Client: The target is a Halomonas lipoprotein, possibly just one domain of it, and the binder is a nanobody.

Target: MKALAGITIISAALLAGCESGDIKTAKETVASELRDPESAQFRNIIKTKENEWGVVTVCGEVNGKNSYGGYVGFQRFVNSPPSNRVYMEKSWLTFDDLWDDNCSNS

Starting nanobody: QVQLQESGGGLVQAGGSLRLSCAASGSLDGVYLMGWYRQAPGKEREQVAGIDRDDETFYADSVKGRFTISRDNDTVYLQMNSLKPEDTAVYYCAAAKRLSPGSRRSTVYWGQGTQVTVSS

Predicted starting complex, target first:
Amino acid sequence: MKALAGITIISAALLAGCESGDIKTAKETVASELRDPESAQFRNIIKTKENEWGVVTVCGEVNGKNSYGGYVGFQRFVNSPPSNRVYMEKSWLTFDDLWDDNCSNS
Amino acid sequence: QVQLQESGGGLVQAGGSLRLSCAASGSLDGVYLMGWYRQAPGKEREQVAGIDRDDETFYADSVKGRFTISRDNDTVYLQMNSLKPEDTAVYYCAAAKRLSPGSRRSTVYWGQGTQVTVSS
Repeated sequence: MKALAGITIISAALLAGCESGDIKTAKETVASELRDPESAQFRNIIKTKENEWGVVTVCGEVNGKNSYGGYVGFQRFVNSPPSNRVYMEKSWLTFDDLWDDNCSNS
Repeated sequence: QVQLQESGGGLVQAGGSLRLSCAASGSLDGVYLMGWYRQAPGKEREQVAGIDRDDETFYADSVKGRFTISRDNDTVYLQMNSLKPEDTAVYYCAAAKRLSPGSRRSTVYWGQGTQVTVSS
């Protein structure tokens, strides 16, 4: 039955294969910061490993409409669910440092 | 390559108002975000407000409803109302400029800072 226990551990591997609750939560949080949340388009989403406090960071790109109804192009974002703090490239002046510290190994 | 000159700081009583100005000059093509940071003694700098090329505005929670950022061409203003002693800080204008057309990377240029002191 040890082989079946190993197959049952596929559930942990399935978590890696499905969109995580953290990613879903982050997308909802990021979209809520847009002028038009329903216009949100996402790409290149990654999730970091948990830190020592159990906190993961979600990094990615979002596109949405501004106050004038026009799409402004994809911008990078950072959010650590379930925090409501969202950092967006076009609104955070030192975003490159934030991104390098939280999202990039290079 | 970008020069930023702040003005408008000073001493004001709590509940009062000040308006900061930041005139940008130099090579401004590629500047996509301008705004204000502040740093109180013994504290980390915090972004207070920002404005992009489409005049979309962004605020720290601590100043929402009291501060208003605006832009007129290459000059950015910060109207600060209902000032509190906690708003006492050096306020810095900043501009983010793309390294090159199409680059995702940017450089941040800083002004020299202007002191805002709010007395009780």

Where is the site?

Consultant: It spans the target's Glu89 to Thr94 loop, Asp96 and Asp100 on a helix, and Glu61 and Arg76 on strands. Numbering is sequential along each chain, without an antibody scheme. All structures and binding outcomes here are computed predictions, not measurements.

Client: The replacements are all in the nanobody. What about glycine 35 to tyrosine with threonine 57 to arginine? The originals graze the target's Leu93 and Arg35, respectively.

Consultant: This variant falls far behind the start in the prediction, with no reliable pose. Tyrosine may crowd Leu93, or the new arginine may repel Arg35.

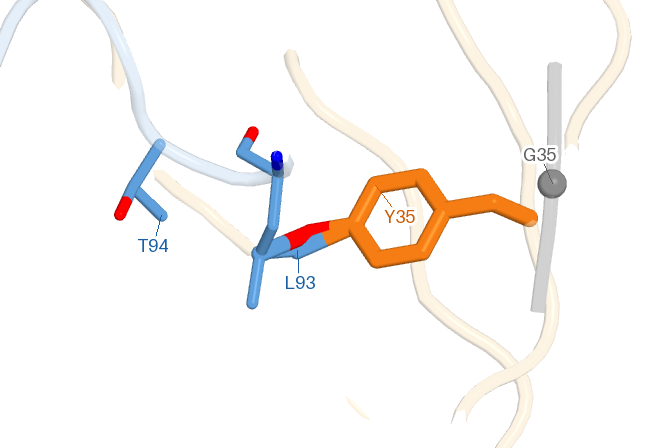
Glycine 35 to tyrosine near Leu93 and Thr94, with old side chains gray, new ones orange and target residues blue. In every panel, a dashed line is a polar contact in that particular model; the description keeps to bonds found in a majority of the models.

Client: And aspartate 52 to asparagine with arginine 104 to glutamine? Asp52 brushes the target's Lys90. Arg104 forms a salt bridge with Glu61 and a backbone hydrogen bond to Arg76, but lies near positive Arg43 and Arg76.

Consultant: The pair outperforms the start in silico, becoming the best design so far. Asn52 still brushes Lys90, while Gln104 keeps the backbone bond and rests against Arg76. Relief from repulsion may outweigh losing the salt bridge and the binder's Glu56 hydrogen bonds to Ser67, though neither replacement is isolated.

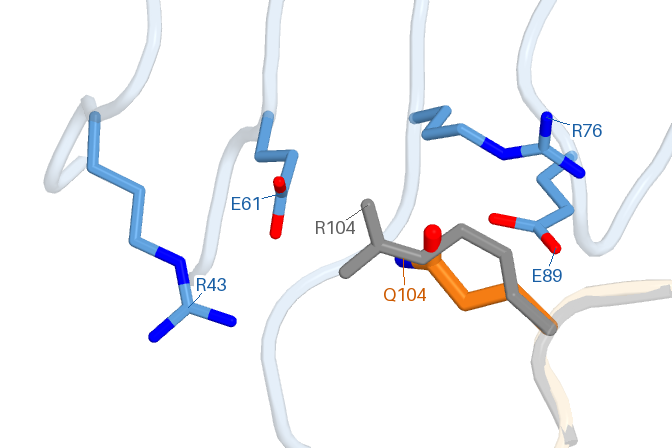
Arginine 104 to glutamine among the target's Arg43, Glu61, Arg76 and Glu89.

Client: Building on that, methionine 34 to arginine with glutamine 104 to threonine? Met34 hardly reaches the target's Leu93; Gln104 holds Arg76.

Consultant: The predicted loss is large, and no dependable pose emerges. Position 34 usually points into a nanobody's core, where a charge could disturb folding.

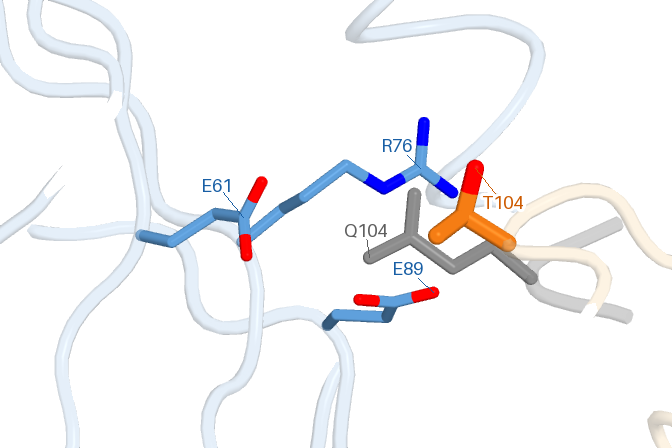
Glutamine 104 to threonine near the target's Glu61, Arg76 and Glu89.

Client: Suppose glutamine 104 to threonine comes instead with tyrosine 32 to isoleucine, where the ring grazes the target's Glu89?

Consultant: That badly underperforms the best design so far in silico. With no trustworthy pose, contacts cannot explain why.

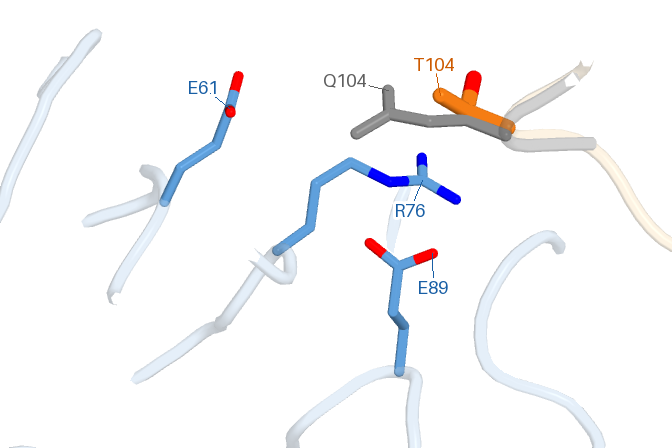
Glutamine 104 to threonine, with the target's Glu61, Arg76 and Glu89.

Client: What about glutamine 104 to threonine with leucine 99 to aspartate? Leu99 has no lasting target contact.

Consultant: It comes out behind in the prediction. Asp99 finds no partner, and Thr104 keeps the backbone bond but no longer lies against Arg76, perhaps being too short. A pose survives, so threonine alone may not explain the earlier collapses.

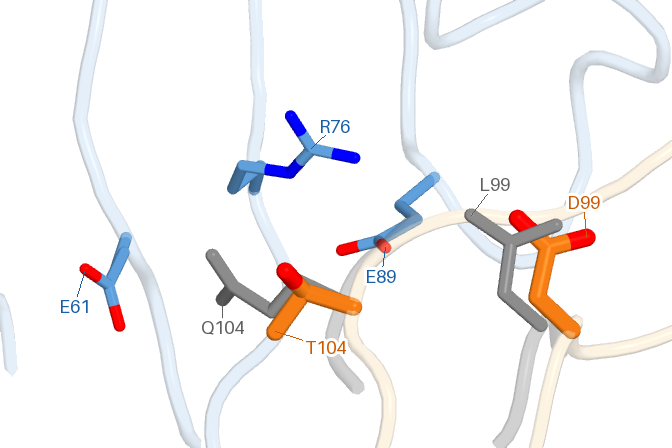
Glutamine 104 to threonine and leucine 99 to aspartate, with the target's Glu61, Arg76 and Glu89.

Client: How do tyrosine 32 to glutamine and alanine 95 to valine fare? The originals lightly touch the target's Glu89 and Leu93, respectively.

Consultant: Together they are predicted to be harmful. Val95 adds no contact, Gln32 leaves the target, and the binder's Arg98 loses its salt bridge to Glu89. Either replacement might shift CDR3, the loop carrying Arg98.

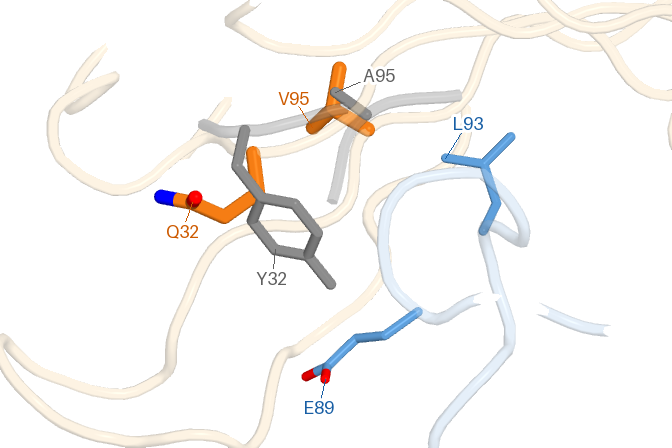
Alanine 95 to valine and tyrosine 32 to glutamine near the target's Glu89 and Leu93.

Client: Consider glycine 35 to asparagine with phenylalanine 58 to glutamate. Gly35 skims the target's Leu93, and Phe58 leans on Ser91.

Consultant: They come out far behind in the prediction, without a credible pose. Crowding at 35 or losing the ring at 58 could be responsible.

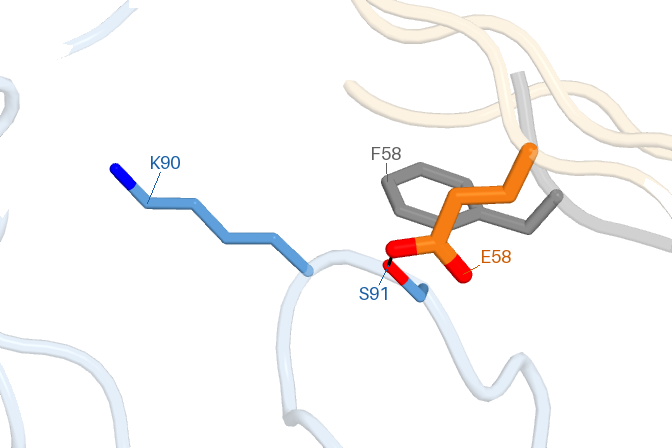
Phenylalanine 58 to glutamate beside the target's Lys90 and Ser91.

Client: And leucine 33 to tyrosine with arginine 98 to threonine? Leu33 nestles against the target's Lys90 through Leu93; Arg98 pairs with Glu89, though close to Arg76.

Consultant: A large predicted loss follows, and the pose is unresolved. Tyrosine may not fit leucine's space, and threonine cannot form the salt bridge.

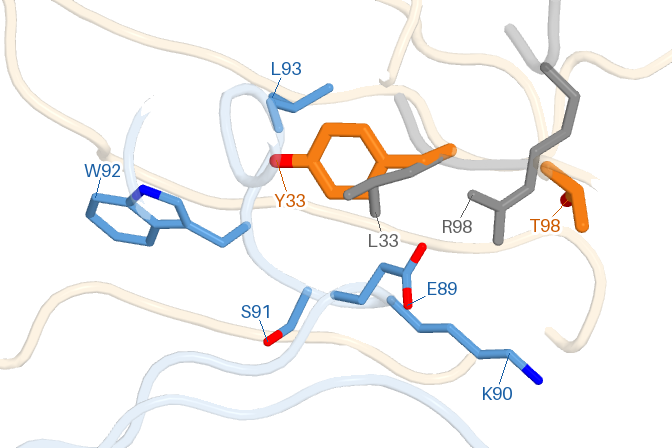
Leucine 33 to tyrosine and arginine 98 to threonine, overlaid on the earlier pose beside the target's Glu89 through Leu93.

Client: What of leucine 33 to histidine, at that same loop contact, with glutamine 104 to arginine, beside the target's Arg76?

Consultant: This variant strongly underperforms in silico and has no reliable pose. The start accommodated Arg104, so I suspect mainly the polar histidine in leucine's snug position.

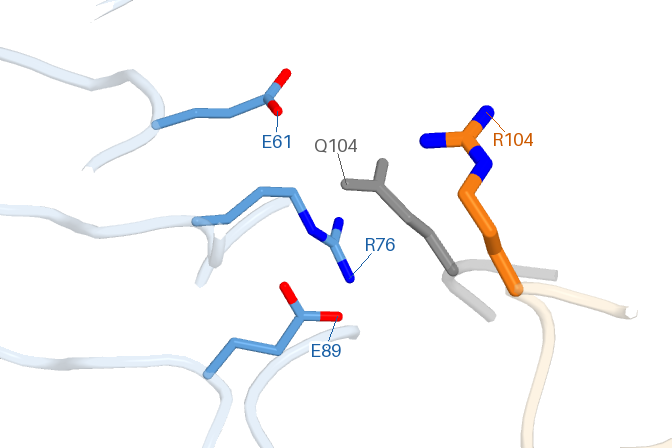
Glutamine 104 to arginine, overlaid on the earlier pose near the target's Glu61, Arg76 and Glu89.

Client: Take glycine 35 to aspartate with asparagine 52 to leucine. The originals just reach the target's Leu93 and Lys90, respectively.

Consultant: The combination is predicted to be very harmful, leaving the pose uncertain. Tyrosine, asparagine and aspartate at 35 all accompany this result, suggesting little room beside Leu93, although each has a partner replacement.

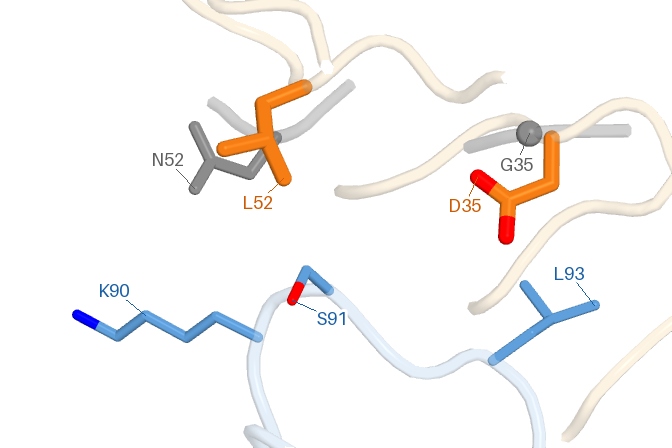
Glycine 35 to aspartate and asparagine 52 to leucine near the target's Lys90, Ser91 and Leu93.

Client: What about phenylalanine 58 to tyrosine with valine 108 to tyrosine? Phe58 sits against the target's Ser91, and Val108 against Thr94.

Consultant: They underperform in silico. Tyr58 trades Ser91 for contact with Trp92 and a hydrogen bond to Arg85. Tyr108 keeps Thr94 and hydrogen-bonds to the backbone of Phe95 and Asp96. These added contacts leave the loss unexplained.

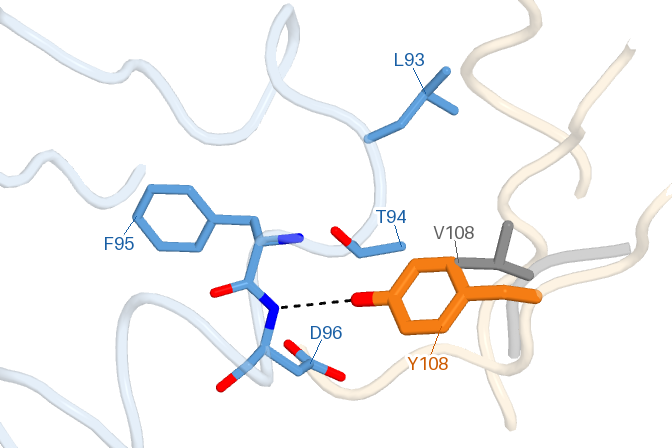
Valine 108 to tyrosine beside the target's Leu93, Thr94, Phe95 and Asp96.

Client: And arginine 53 to aspartate with aspartate 55 to glycine? Neither original touches the target consistently.

Consultant: This comes out far ahead in the prediction and becomes the best design so far. The binder's Asp53 and Asp54 now form salt bridges with the target's Lys90, Asn52 hydrogen-bonds to its backbone, and Tyr32 rests against it. The charge reversal plausibly attracts the lysine, while contact-free Gly55 may help the CDR2 loop turn. Their shares cannot be separated.

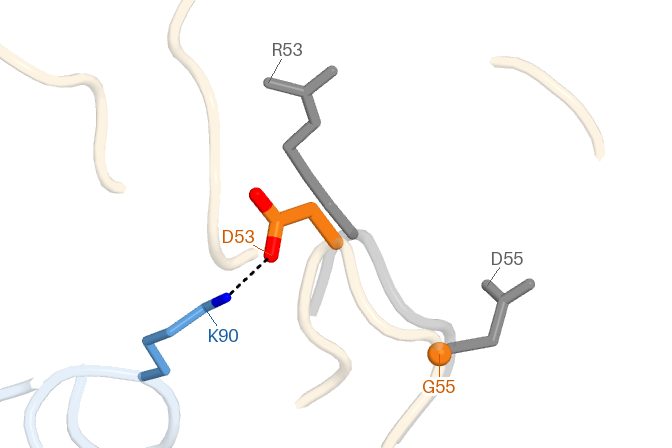
Arginine 53 to aspartate and aspartate 55 to glycine, with the target's Lys90.

Client: From there, tyrosine 32 to phenylalanine with valine 108 to tryptophan? Tyr32 meets the target's Lys90; Val108 now only grazes Leu93 and Thr94.

Consultant: The result is a large predicted loss. Phe32 retains Lys90, Trp108 reaches Thr94 and Asp97, and the binder's Ser106 gains a hydrogen bond to Asp96. Contacts don't account for it, but both variants with a ring at 108 fall behind.

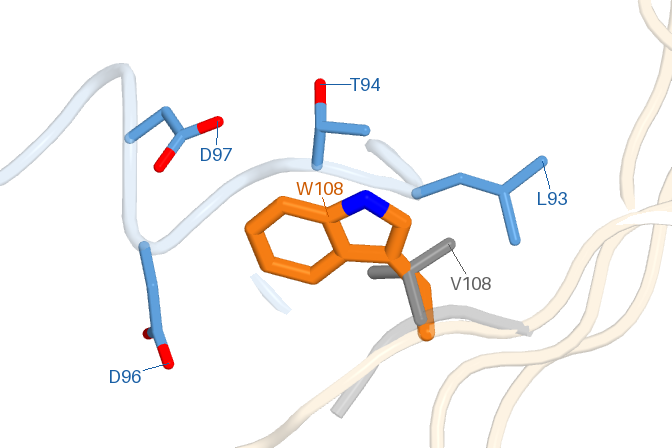
Valine 108 to tryptophan near the target's Leu93, Thr94, Asp96 and Asp97.

Client: Suppose tyrosine 32 to phenylalanine comes with arginine 105 to phenylalanine? Arg105 forms salt bridges with the target's Asp96 and Asp100, despite nearby Arg76.

Consultant: That is predicted to be very harmful, with no convincing pose. Phe32 allowed a pose before, so removing the positive charge facing those aspartates is the likelier cause.

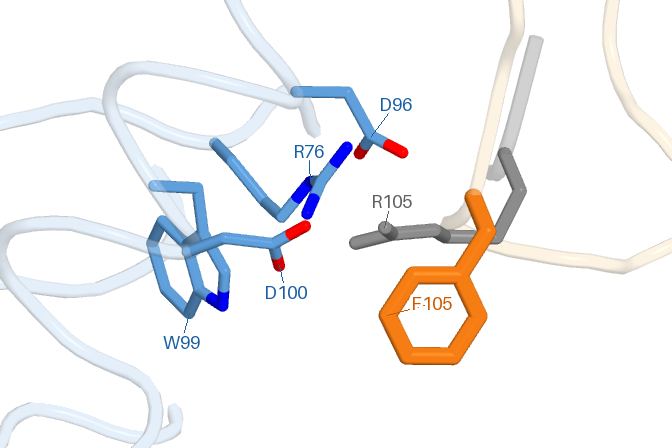
Arginine 105 to phenylalanine near the target's Arg76, Asp96, Trp99 and Asp100.

Client: How about arginine 98 to tyrosine with glutamine 104 to serine? Arg98 pairs with the target's Glu89. Gln104 holds Arg76 and now also hydrogen-bonds to Glu61.

Consultant: The variant trails in the prediction. Tyr98 only brushes Glu89 and Lys90, and Ser104 keeps just the backbone bond to Arg76. Lost charge pairing and shorter reach probably both matter.

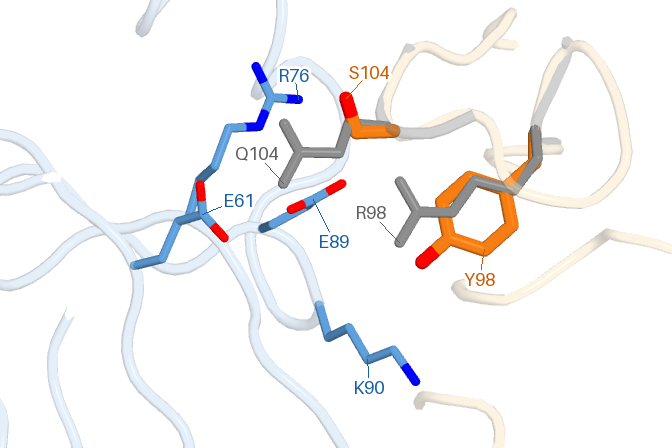
Glutamine 104 to serine and arginine 98 to tyrosine near the target's Glu61, Arg76, Glu89 and Lys90.

Client: And asparagine 52 to aspartate with phenylalanine 58 to isoleucine? Asn52 bonds to the backbone of the target's Lys90, and Phe58 lies against Ser91.

Consultant: That is a predicted loss. Ile58 still meets Ser91, while Asp52 touches Lys90 without the hydrogen bond. Aspartate lacks asparagine's amide donor, which may explain that, though isoleucine could also contribute.

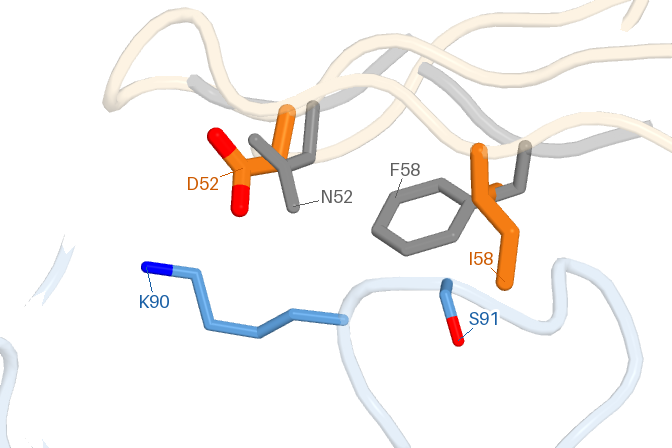
Phenylalanine 58 to isoleucine and asparagine 52 to aspartate beside the target's Lys90 and Ser91.

Client: Which design is best overall?

Consultant: The one carrying aspartate 52 to asparagine, arginine 53 to aspartate, aspartate 55 to glycine and arginine 104 to glutamine. It far outperforms the start in silico, with moderate confidence in its interface.

Final nanobody: QVQLQESGGGLVQAGGSLRLSCAASGSLDGVYLMGWYRQAPGKEREQVAGINDDGETFYADSVKGRFTISRDNDTVYLQMNSLKPEDTAVYYCAAAKRLSPGSQRSTVYWGQGTQVTVSS

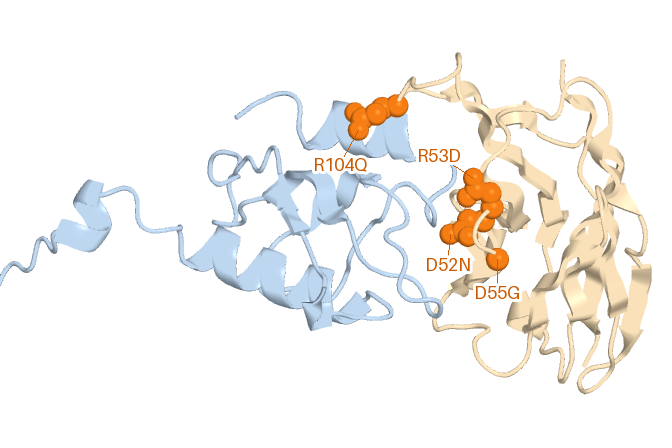
The final complex, target pale blue and binder pale orange, with side chains that differ from the start as orange spheres.

Client: So what does this target want from a binder?

Consultant: The predictions favor a close fit around its Lys90 to Thr94 stretch, supplied by the binder's Leu33, Tyr37, Gln47, Phe58, Ala94 and Trp110. They also favor locally matched charges: Asp53 and Asp54, supported by Asn52 and Tyr32, around the target's Lys90; Arg98 facing Glu89; and Arg105 facing Asp96 and Asp100. Where the target's Glu61 and Arg76 adjoin, a long, neutral, polar side chain such as Gln104 appears to suit.

Replacements always come in pairs, so individual preferences remain inferences. Still, the predictions argue against enlarging the binder's Gly35, putting rings at 33 or 108, shortening Gln104, or removing the charge at 98 or 105.